# Design review: a minibinder against histidyl-tRNA synthetase

A strand aspartate, lying near a second aspartate and an arginine, marked this site on histidyl-tRNA synthetase from Bacteroidota. All structures and binding outcomes described here were computed, and none was measured.

Target sequence: MKSSLIDVFIFASLNKVMAQKPSIPKGTRDFSPVEVQRRQYVMNTIKHHFEHYGFMPIETPSFENSDTLLGKYGEEGDRLIFKILNNGQYLSKVNDQDLQSKNEYKVSPQISKRALRYDLTVPFARYVVQHQNDIAFPFKRYQIQPVWRADRPQHGRFQEFYQCDAM

Starting binder, 67 residues: MKLIRVLPGDDDEKEIKKDFKKLNEFQNKLGIRSAEIQFKEEELKDEEAIKKLSKQLEEGLKLIEES

Predicted starting complex, target first:
Amino acid sequence: MKSSLIDVFIFASLNKVMAQKPSIPKGTRDFSPVEVQRRQYVMNTIKHHFEHYGFMPIETPSFENSDTLLGKYGEEGDRLIFKILNNGQYLSKVNDQDLQSKNEYKVSPQISKRALRYDLTVPFARYVVQHQNDIAFPFKRYQIQPVWRADRPQHGRFQEFYQCDAM
Amino acid sequence: MKLIRVLPGDDDEKEIKKDFKKLNEFQNKLGIRSAEIQFKEEELKDEEAIKKLSKQLEEGLKLIEES
Repeated sequence: MKSSLIDVFIFASLNKVMAQKPSIPKGTRDFSPVEVQRRQYVMNTIKHHFEHYGFMPIETPSFENSDTLLGKYGEEGDRLIFKILNNGQYLSKVNDQDLQSKNEYKVSPQISKRALRYDLTVPFARYVVQHQNDIAFPFKRYQIQPVWRADRPQHGRFQEFYQCDAM
Repeated sequence: MKLIRVLPGDDDEKEIKKDFKKLNEFQNKLGIRSAEIQFKEEELKDEEAIKKLSKQLEEGLKLIEES
């Protein structure tokens, strides 16, 4: 009786804090412990092969400046880049005519100076340019990191997934 | 310069090629030749699927080493 009343109170409290039906964004996944362990095993296998051939790891940030990414993938590809809304008063410097016209091509760069990477190639090119004076060439690197694409979610197609690049 | 890219692939091959068309053009401007290896995550429960992935990866890496 007392334990059941406490359990009901705890459950009612959790429901009050949480939305009625929790969900995740379409195109994303949660991974169970077994799924995480399996993914880690696959990634470690790939990592082992890369390192055997003399590739060494780097990592780049999940997001890049929008200017770094835009224009590298064509107009179709640029629409599939997830843009990160500026924090704070992000509308304060937006051109009023652009905003009134609802032109997302003109408004988007004014309100989102950062974006999630679409692949690992463009971030790597940026890394090399920035660090070229400190890199011994030939530079053999690998990256095992997630990428994001705003494609419409479909069966088997996810908006967040890992790429494993060696170059 | 050669790129090996390993990614999950339950995806329609045509949809994957759409996503990479302009990126392939950018990589070509940089002189990058690429090989893509796809795997299905649900099939990686099977040891034979992992062996297949390892074989494909070794073949790609040997070609890079030889060039």

The binder's strand paired with the backbone of target C164 and A166, while binder R5 formed salt bridges with that aspartate, D165, and with D119. Binder helix 1 lay against the target loop around Y73, and helix 3 followed the target helix bearing H49 and Y53.

## The strand and its flanking helices

The first candidate, R5->Q/L7->Q/K22->I, sharply decreased predicted affinity relative to the start. No reliable pose emerged. Glutamine removed the charge that had complemented target D119 and D165, although the other replacements may also have contributed.

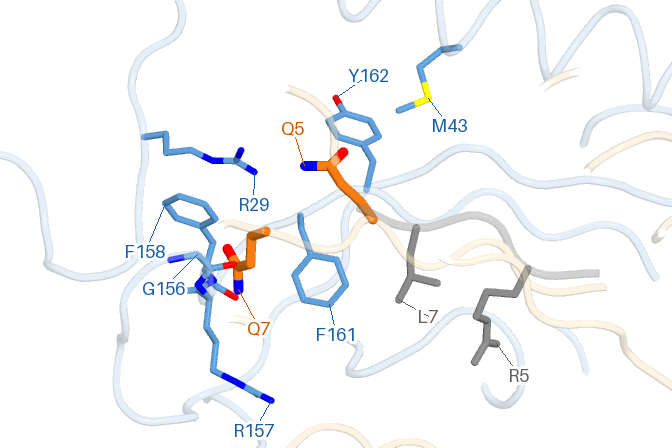
R5->Q/L7->Q overlaid on the earlier pose near target F161 and Y162, with old side chains gray, new ones orange and target residues blue. These views use one predicted model apiece and draw its polar contacts as dashes; the text follows the consensus of the predictions, so the two can differ.

R5->Q alone was computed to be unfavorable, though less severely, and also left the binder's placement uncertain. Arginine had paired with the aspartates and hydrogen-bonded to target T121; a shorter, neutral amide apparently could not substitute.

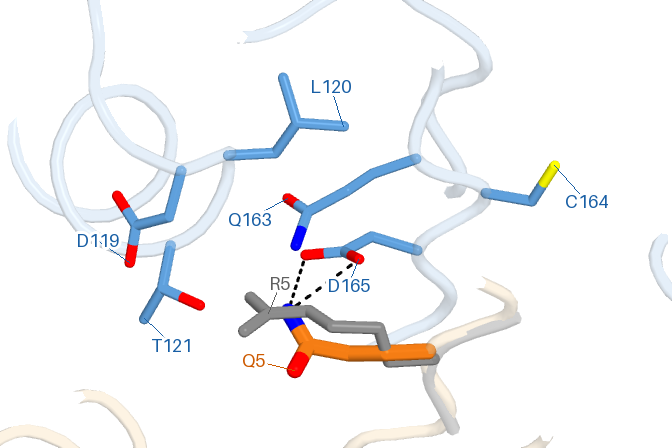
R5->Q beside target D119, T121 and D165.

With I4->L/K22->I/L57->I, the modelled interface improved greatly, and this became the best design so far. Binder K22 had rested on target Y73 and G74, whereas I22 reached Y73, E76, G77 and Y118, plausibly giving the tyrosines a better nonpolar partner. Binder L4 kept the backbone bond to target A166, and I57 retained target I46 and H49 but left F50. All three replacements were carried forward, with their individual contributions unresolved.

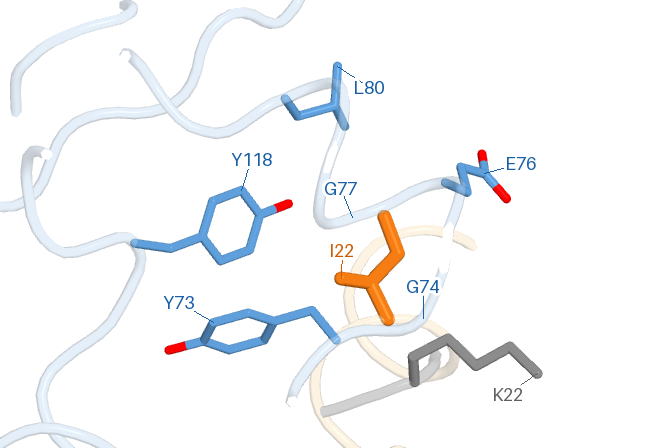
K22->I among target Y73, E76, G77 and Y118.

## The aromatic patch and the aspartate pair

Predicted affinity fell steeply from that design with K21->D/F26->Y/L61->Y, which could not be placed reliably. Binder F26 had lain against target K72, T121, V122 and A125, and L61 against the aromatic patch of H49, F50, Y53 and F55. Tyrosine hydroxyls may have fitted poorly, or binder D21 may have repelled target E76.

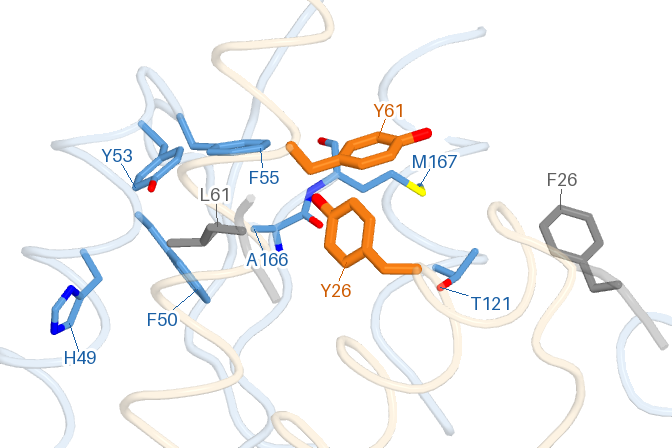
F26->Y/L61->Y overlaid on the earlier pose near target T121, F50 and Y53.

G9->L/E25->V/L61->M was computed to be strongly unfavorable. Binder L9 found no lasting partner, V25 lost the packing against target Y73 and G74, and M61 gave up target H49. Salt bridges from binder R5 to target D119 and binder D11 to target R157 also disappeared, suggesting a disturbance beyond the replaced positions.

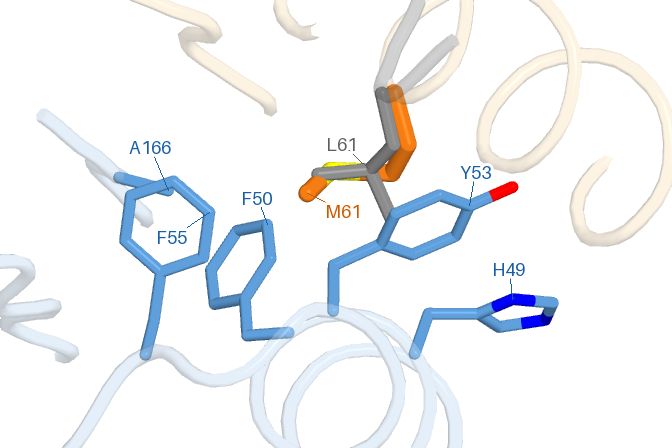
L61->M beside target H49, F50, Y53 and F55.

Under R5->E, the modelled interface deteriorated severely, leaving no dependable pose. Reversing the charge probably turned attraction to target D119 and D165 into repulsion, which nearby target R149 could not offset.

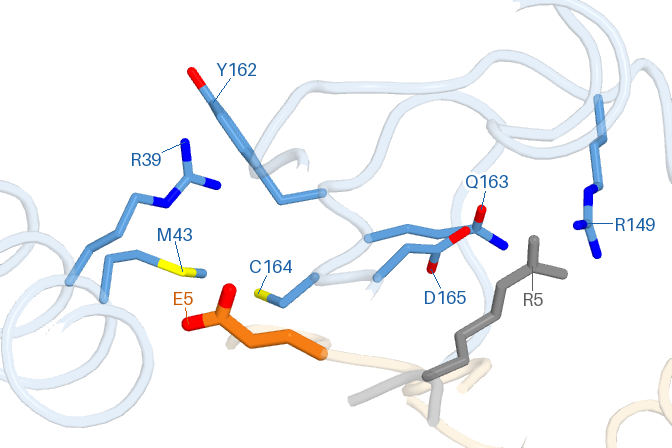
R5->E overlaid on the earlier pose near target R149 and D165.

V6->I/E25->K/L61->Y decreased predicted affinity. Binder I6 added contact with target F50, and K25 with target K72, but Y61 lost target H49 and F50 while binder I57 slipped off target I46. The larger ring may have unseated helix 3, outweighing the added packing.

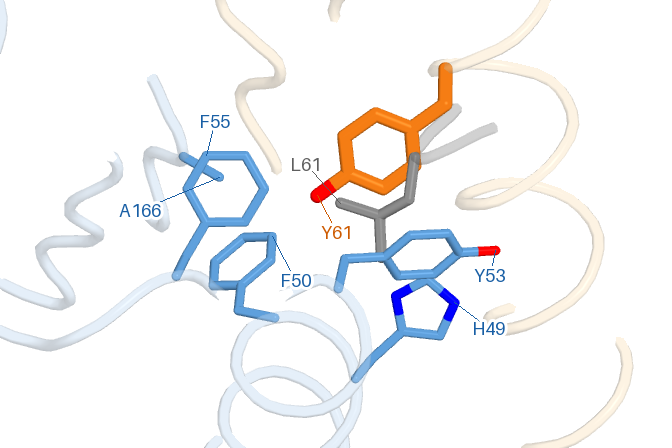
L61->Y beside target H49, F50, Y53 and F55.

## The strand ends and the helical rim

L3->K was computed to be highly unfavorable, and its pose was uncertain. Leucine had packed against target D165 and M167. Although the aspartate offered lysine a possible partner, this position seemed to need nonpolar packing more than another charge.

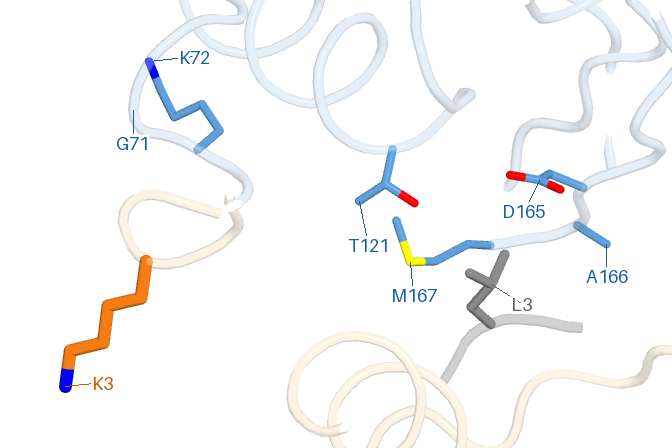
L3->K overlaid on the earlier pose near target D165 and M167.

The modelled interface deteriorated with K2->L/L7->F/L44->T. Binder L2 gained packing on target F50 and a backbone bond to A166, and T44 added target R38. However, binder F7 lost target Q163, and R5 lost its bonds to target D119 and Q163. Gains at the rim apparently did not repay those polar losses.

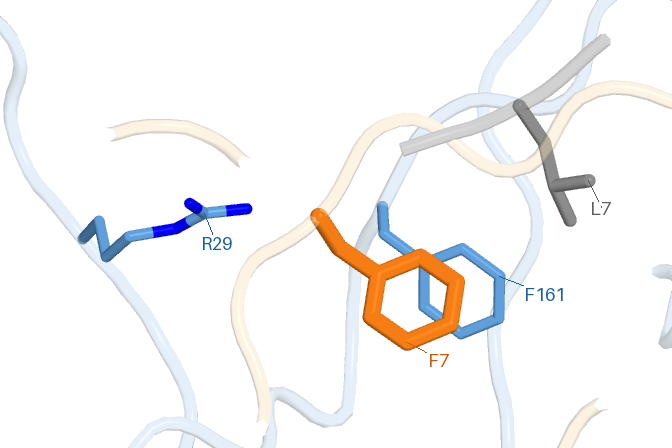
L7->F near target R29 and F161, with the old binder overlaid on the new pose.

I50->Q brought a large decrease in predicted affinity. Glutamine still touched target Y41, so the local contacts did not explain the size of the drop. An amide may be costlier to bury against that ring; elsewhere, binder L7 left target F161 and E25 left target Y73.

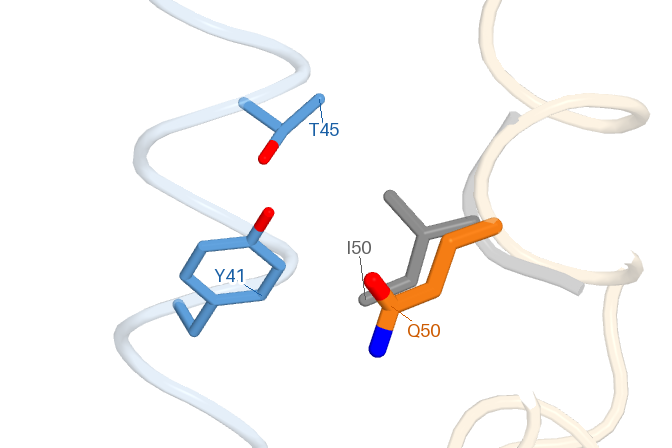
I50->Q beside target Y41 and T45.

## Around target D165 and Y53

For R5->L/E58->S/E65->N, the computed result was strongly unfavorable, with no trustworthy pose. Leucine could not reproduce arginine's salt bridges. The shorter helix 3 residues also put at risk binder E58's hydrogen bonds to target H49 and Y53, and removed the charge with which E65 had paired with target K140.

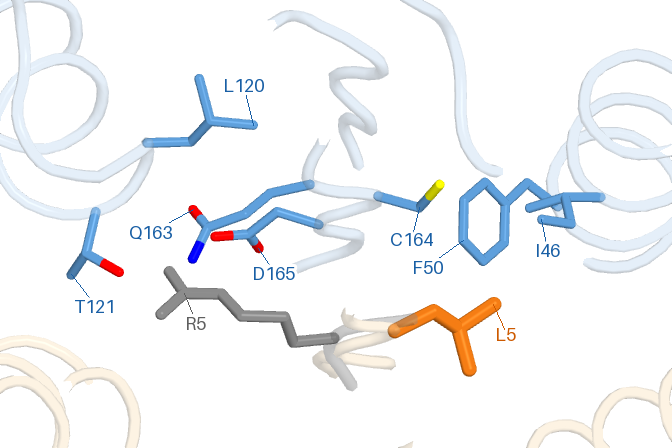
R5->L near target T121, Q163 and D165.

L3->W made predicted affinity drop sharply, and the binder found no settled position. The indole was probably too bulky beside target D165 and M167. Together with the lysine result, this suggested that both size and polarity mattered here.

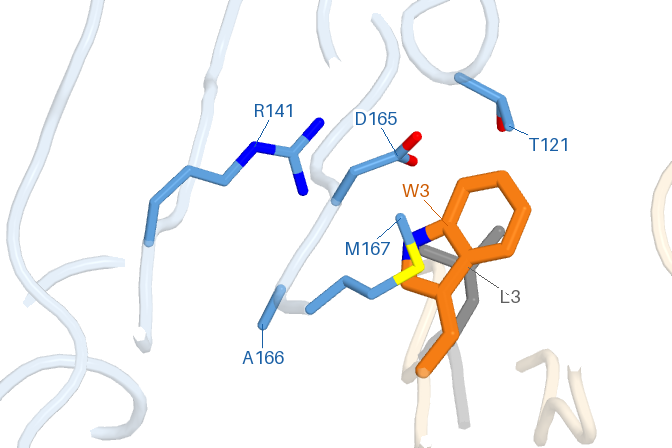
L3->W beside target D165 and M167.

The modelled interface deteriorated greatly with L3->F/R5->M/K62->Y. No reliable pose was available to interpret, but the candidate combined extra bulk at position 3 with loss of arginine's charge. Any effect of replacing binder K62, which had touched target Y53, could not be separated.

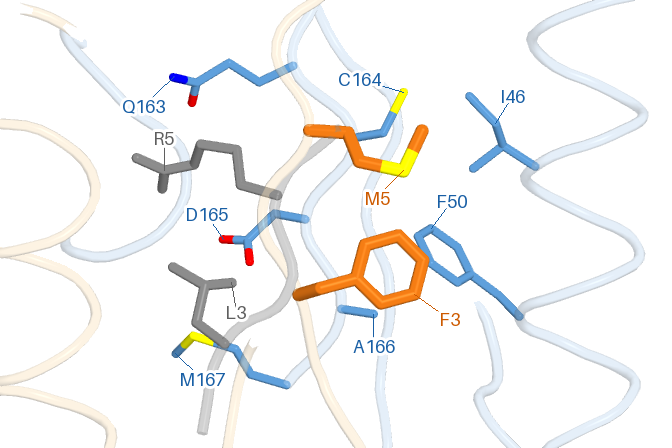
L3->F/R5->M near target Q163, D165 and M167.

R5->A/L23->M/L61->F was likewise computed to be very unfavorable, without a credible placement. Alanine removed the group that had bonded to the target aspartates, a likely cause given the earlier single replacements. Little could therefore be concluded about binder M23 or F61.

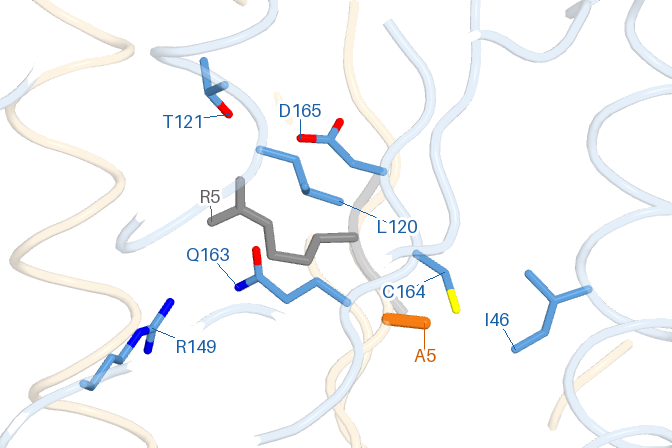
R5->A near target T121, R149 and D165.

Predicted affinity decreased markedly with F26->V/L53->F/L61->E, and the pose was unresolved. Valine offered less surface to target V122 and A125, while glutamate brought a charge to the aromatic patch. Either could have hurt, as could enlarging binder L53, which had only grazed target V42.

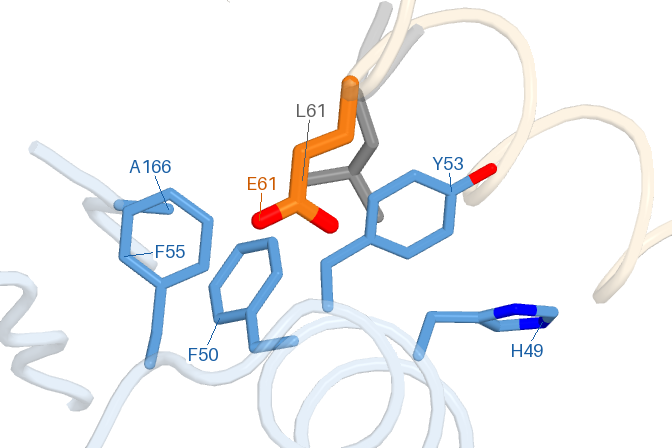
L61->E overlaid on the earlier pose near target F50, Y53 and F55.

E25->M/K29->T/E65->Y caused a large deterioration of the modelled interface, leaving no convincing pose. Binder E25 had contacted target Y73 and G74, K29 had scarcely reached target G71, and E65 had engaged target Y53 and K140. Losing the K140 salt bridge may have contributed, but the cause remained unclear.

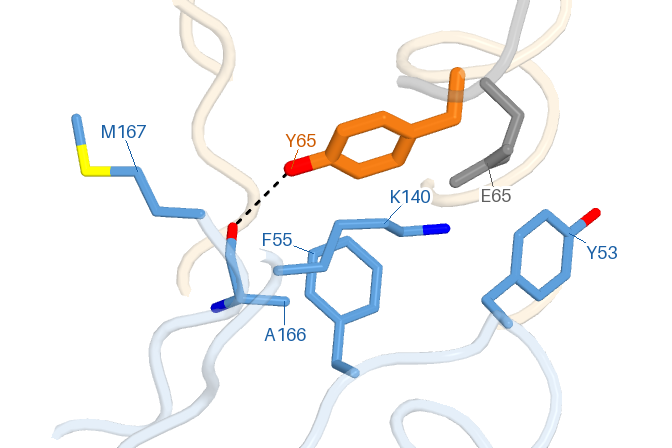
E65->Y near target Y53, F55 and K140.

## Helix 1 and the target loops

L23->A increased predicted affinity and was carried into the best design so far. Leucine had pressed against target Y73, Y118 and D119, which alanine only brushed. Binder K18 gained a salt bridge to target E76, D10 took over from D11 at target R157, and P8 replaced L7 against target F161, although I22 left target Y73. The smaller side chain may have let neighboring parts settle more comfortably.

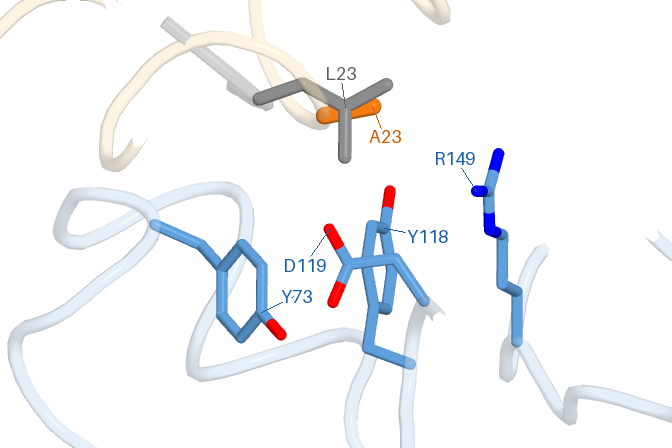
L23->A beside target Y73, Y118, D119 and R149.

Against that design, K18->E/I22->K/E25->K was computed to be strongly unfavorable. Binder E18 lost the salt bridge to target E76, K22 gave up isoleucine's packing on target E76 and Y118, and K25 hardly reached target K72. Like charges and lost nonpolar surface plausibly loosened helix 1 together.

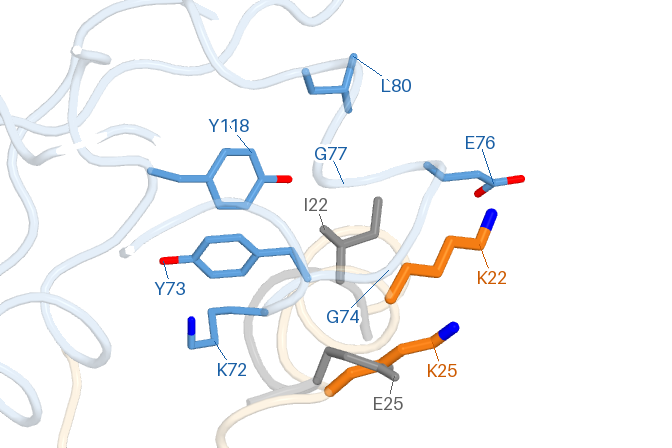
I22->K/E25->K near target K72, Y73, E76 and Y118.

With E15->Q/F26->Y/Q27->K, predicted affinity decreased. Binder Q15 gained contact with target R157, and Y26 kept the backbone bond to target K72. Target T121, however, lost both the ring's packing and the hydrogen bond from binder Q27, a possible source of the decline.

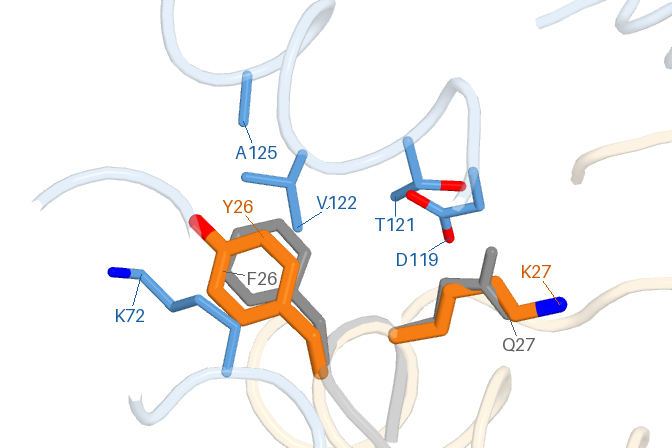
F26->Y/Q27->K beside target K72, T121, V122 and A125.

## What the target wants from a binder

The best design overall carried I4->L/K22->I/L23->A/L57->I, with a confidently modelled interface and predicted affinity far above the start.

Final sequence: MKLLRVLPGDDDEKEIKKDFKIANEFQNKLGIRSAEIQFKEEELKDEEAIKKLSKQIEEGLKLIEES

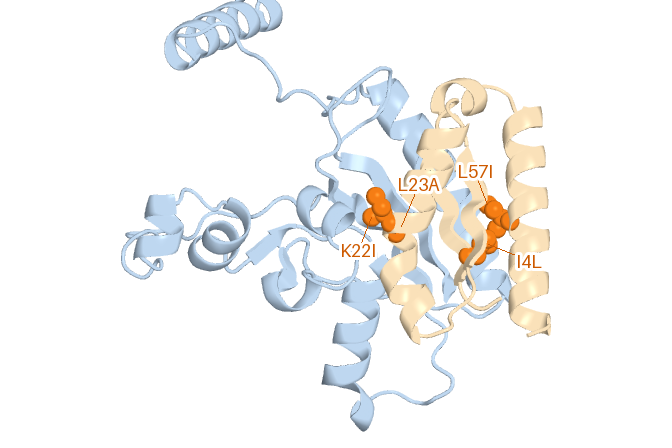
The final complex, with the target pale blue, the binder pale orange and side chains differing from the start shown as orange spheres.

The predictions favored a binder strand paired with target C164 and A166, carrying arginine at position 5 for D119 and D165 and leucine at position 3 against M167. They also favored isoleucine over glutamine at binder position 50, against target Y41, and alanine over leucine at position 23. Single replacements supported each of these side-chain choices.

Less directly, combined replacements favored binder K18 opposite target E76, nonpolar I22 against target Y118, and F26 and Q27 at target T121. On helix 3, they favored leucine at position 61 for the aromatic patch, flanked by glutamates at 58 and 65.

The predictions argued against removing the positive charge at binder position 5, adding charge or bulk at 3, and, more tentatively, placing rings or an acid at 61. New contacts at the rim were not favored when established ones were lost in exchange.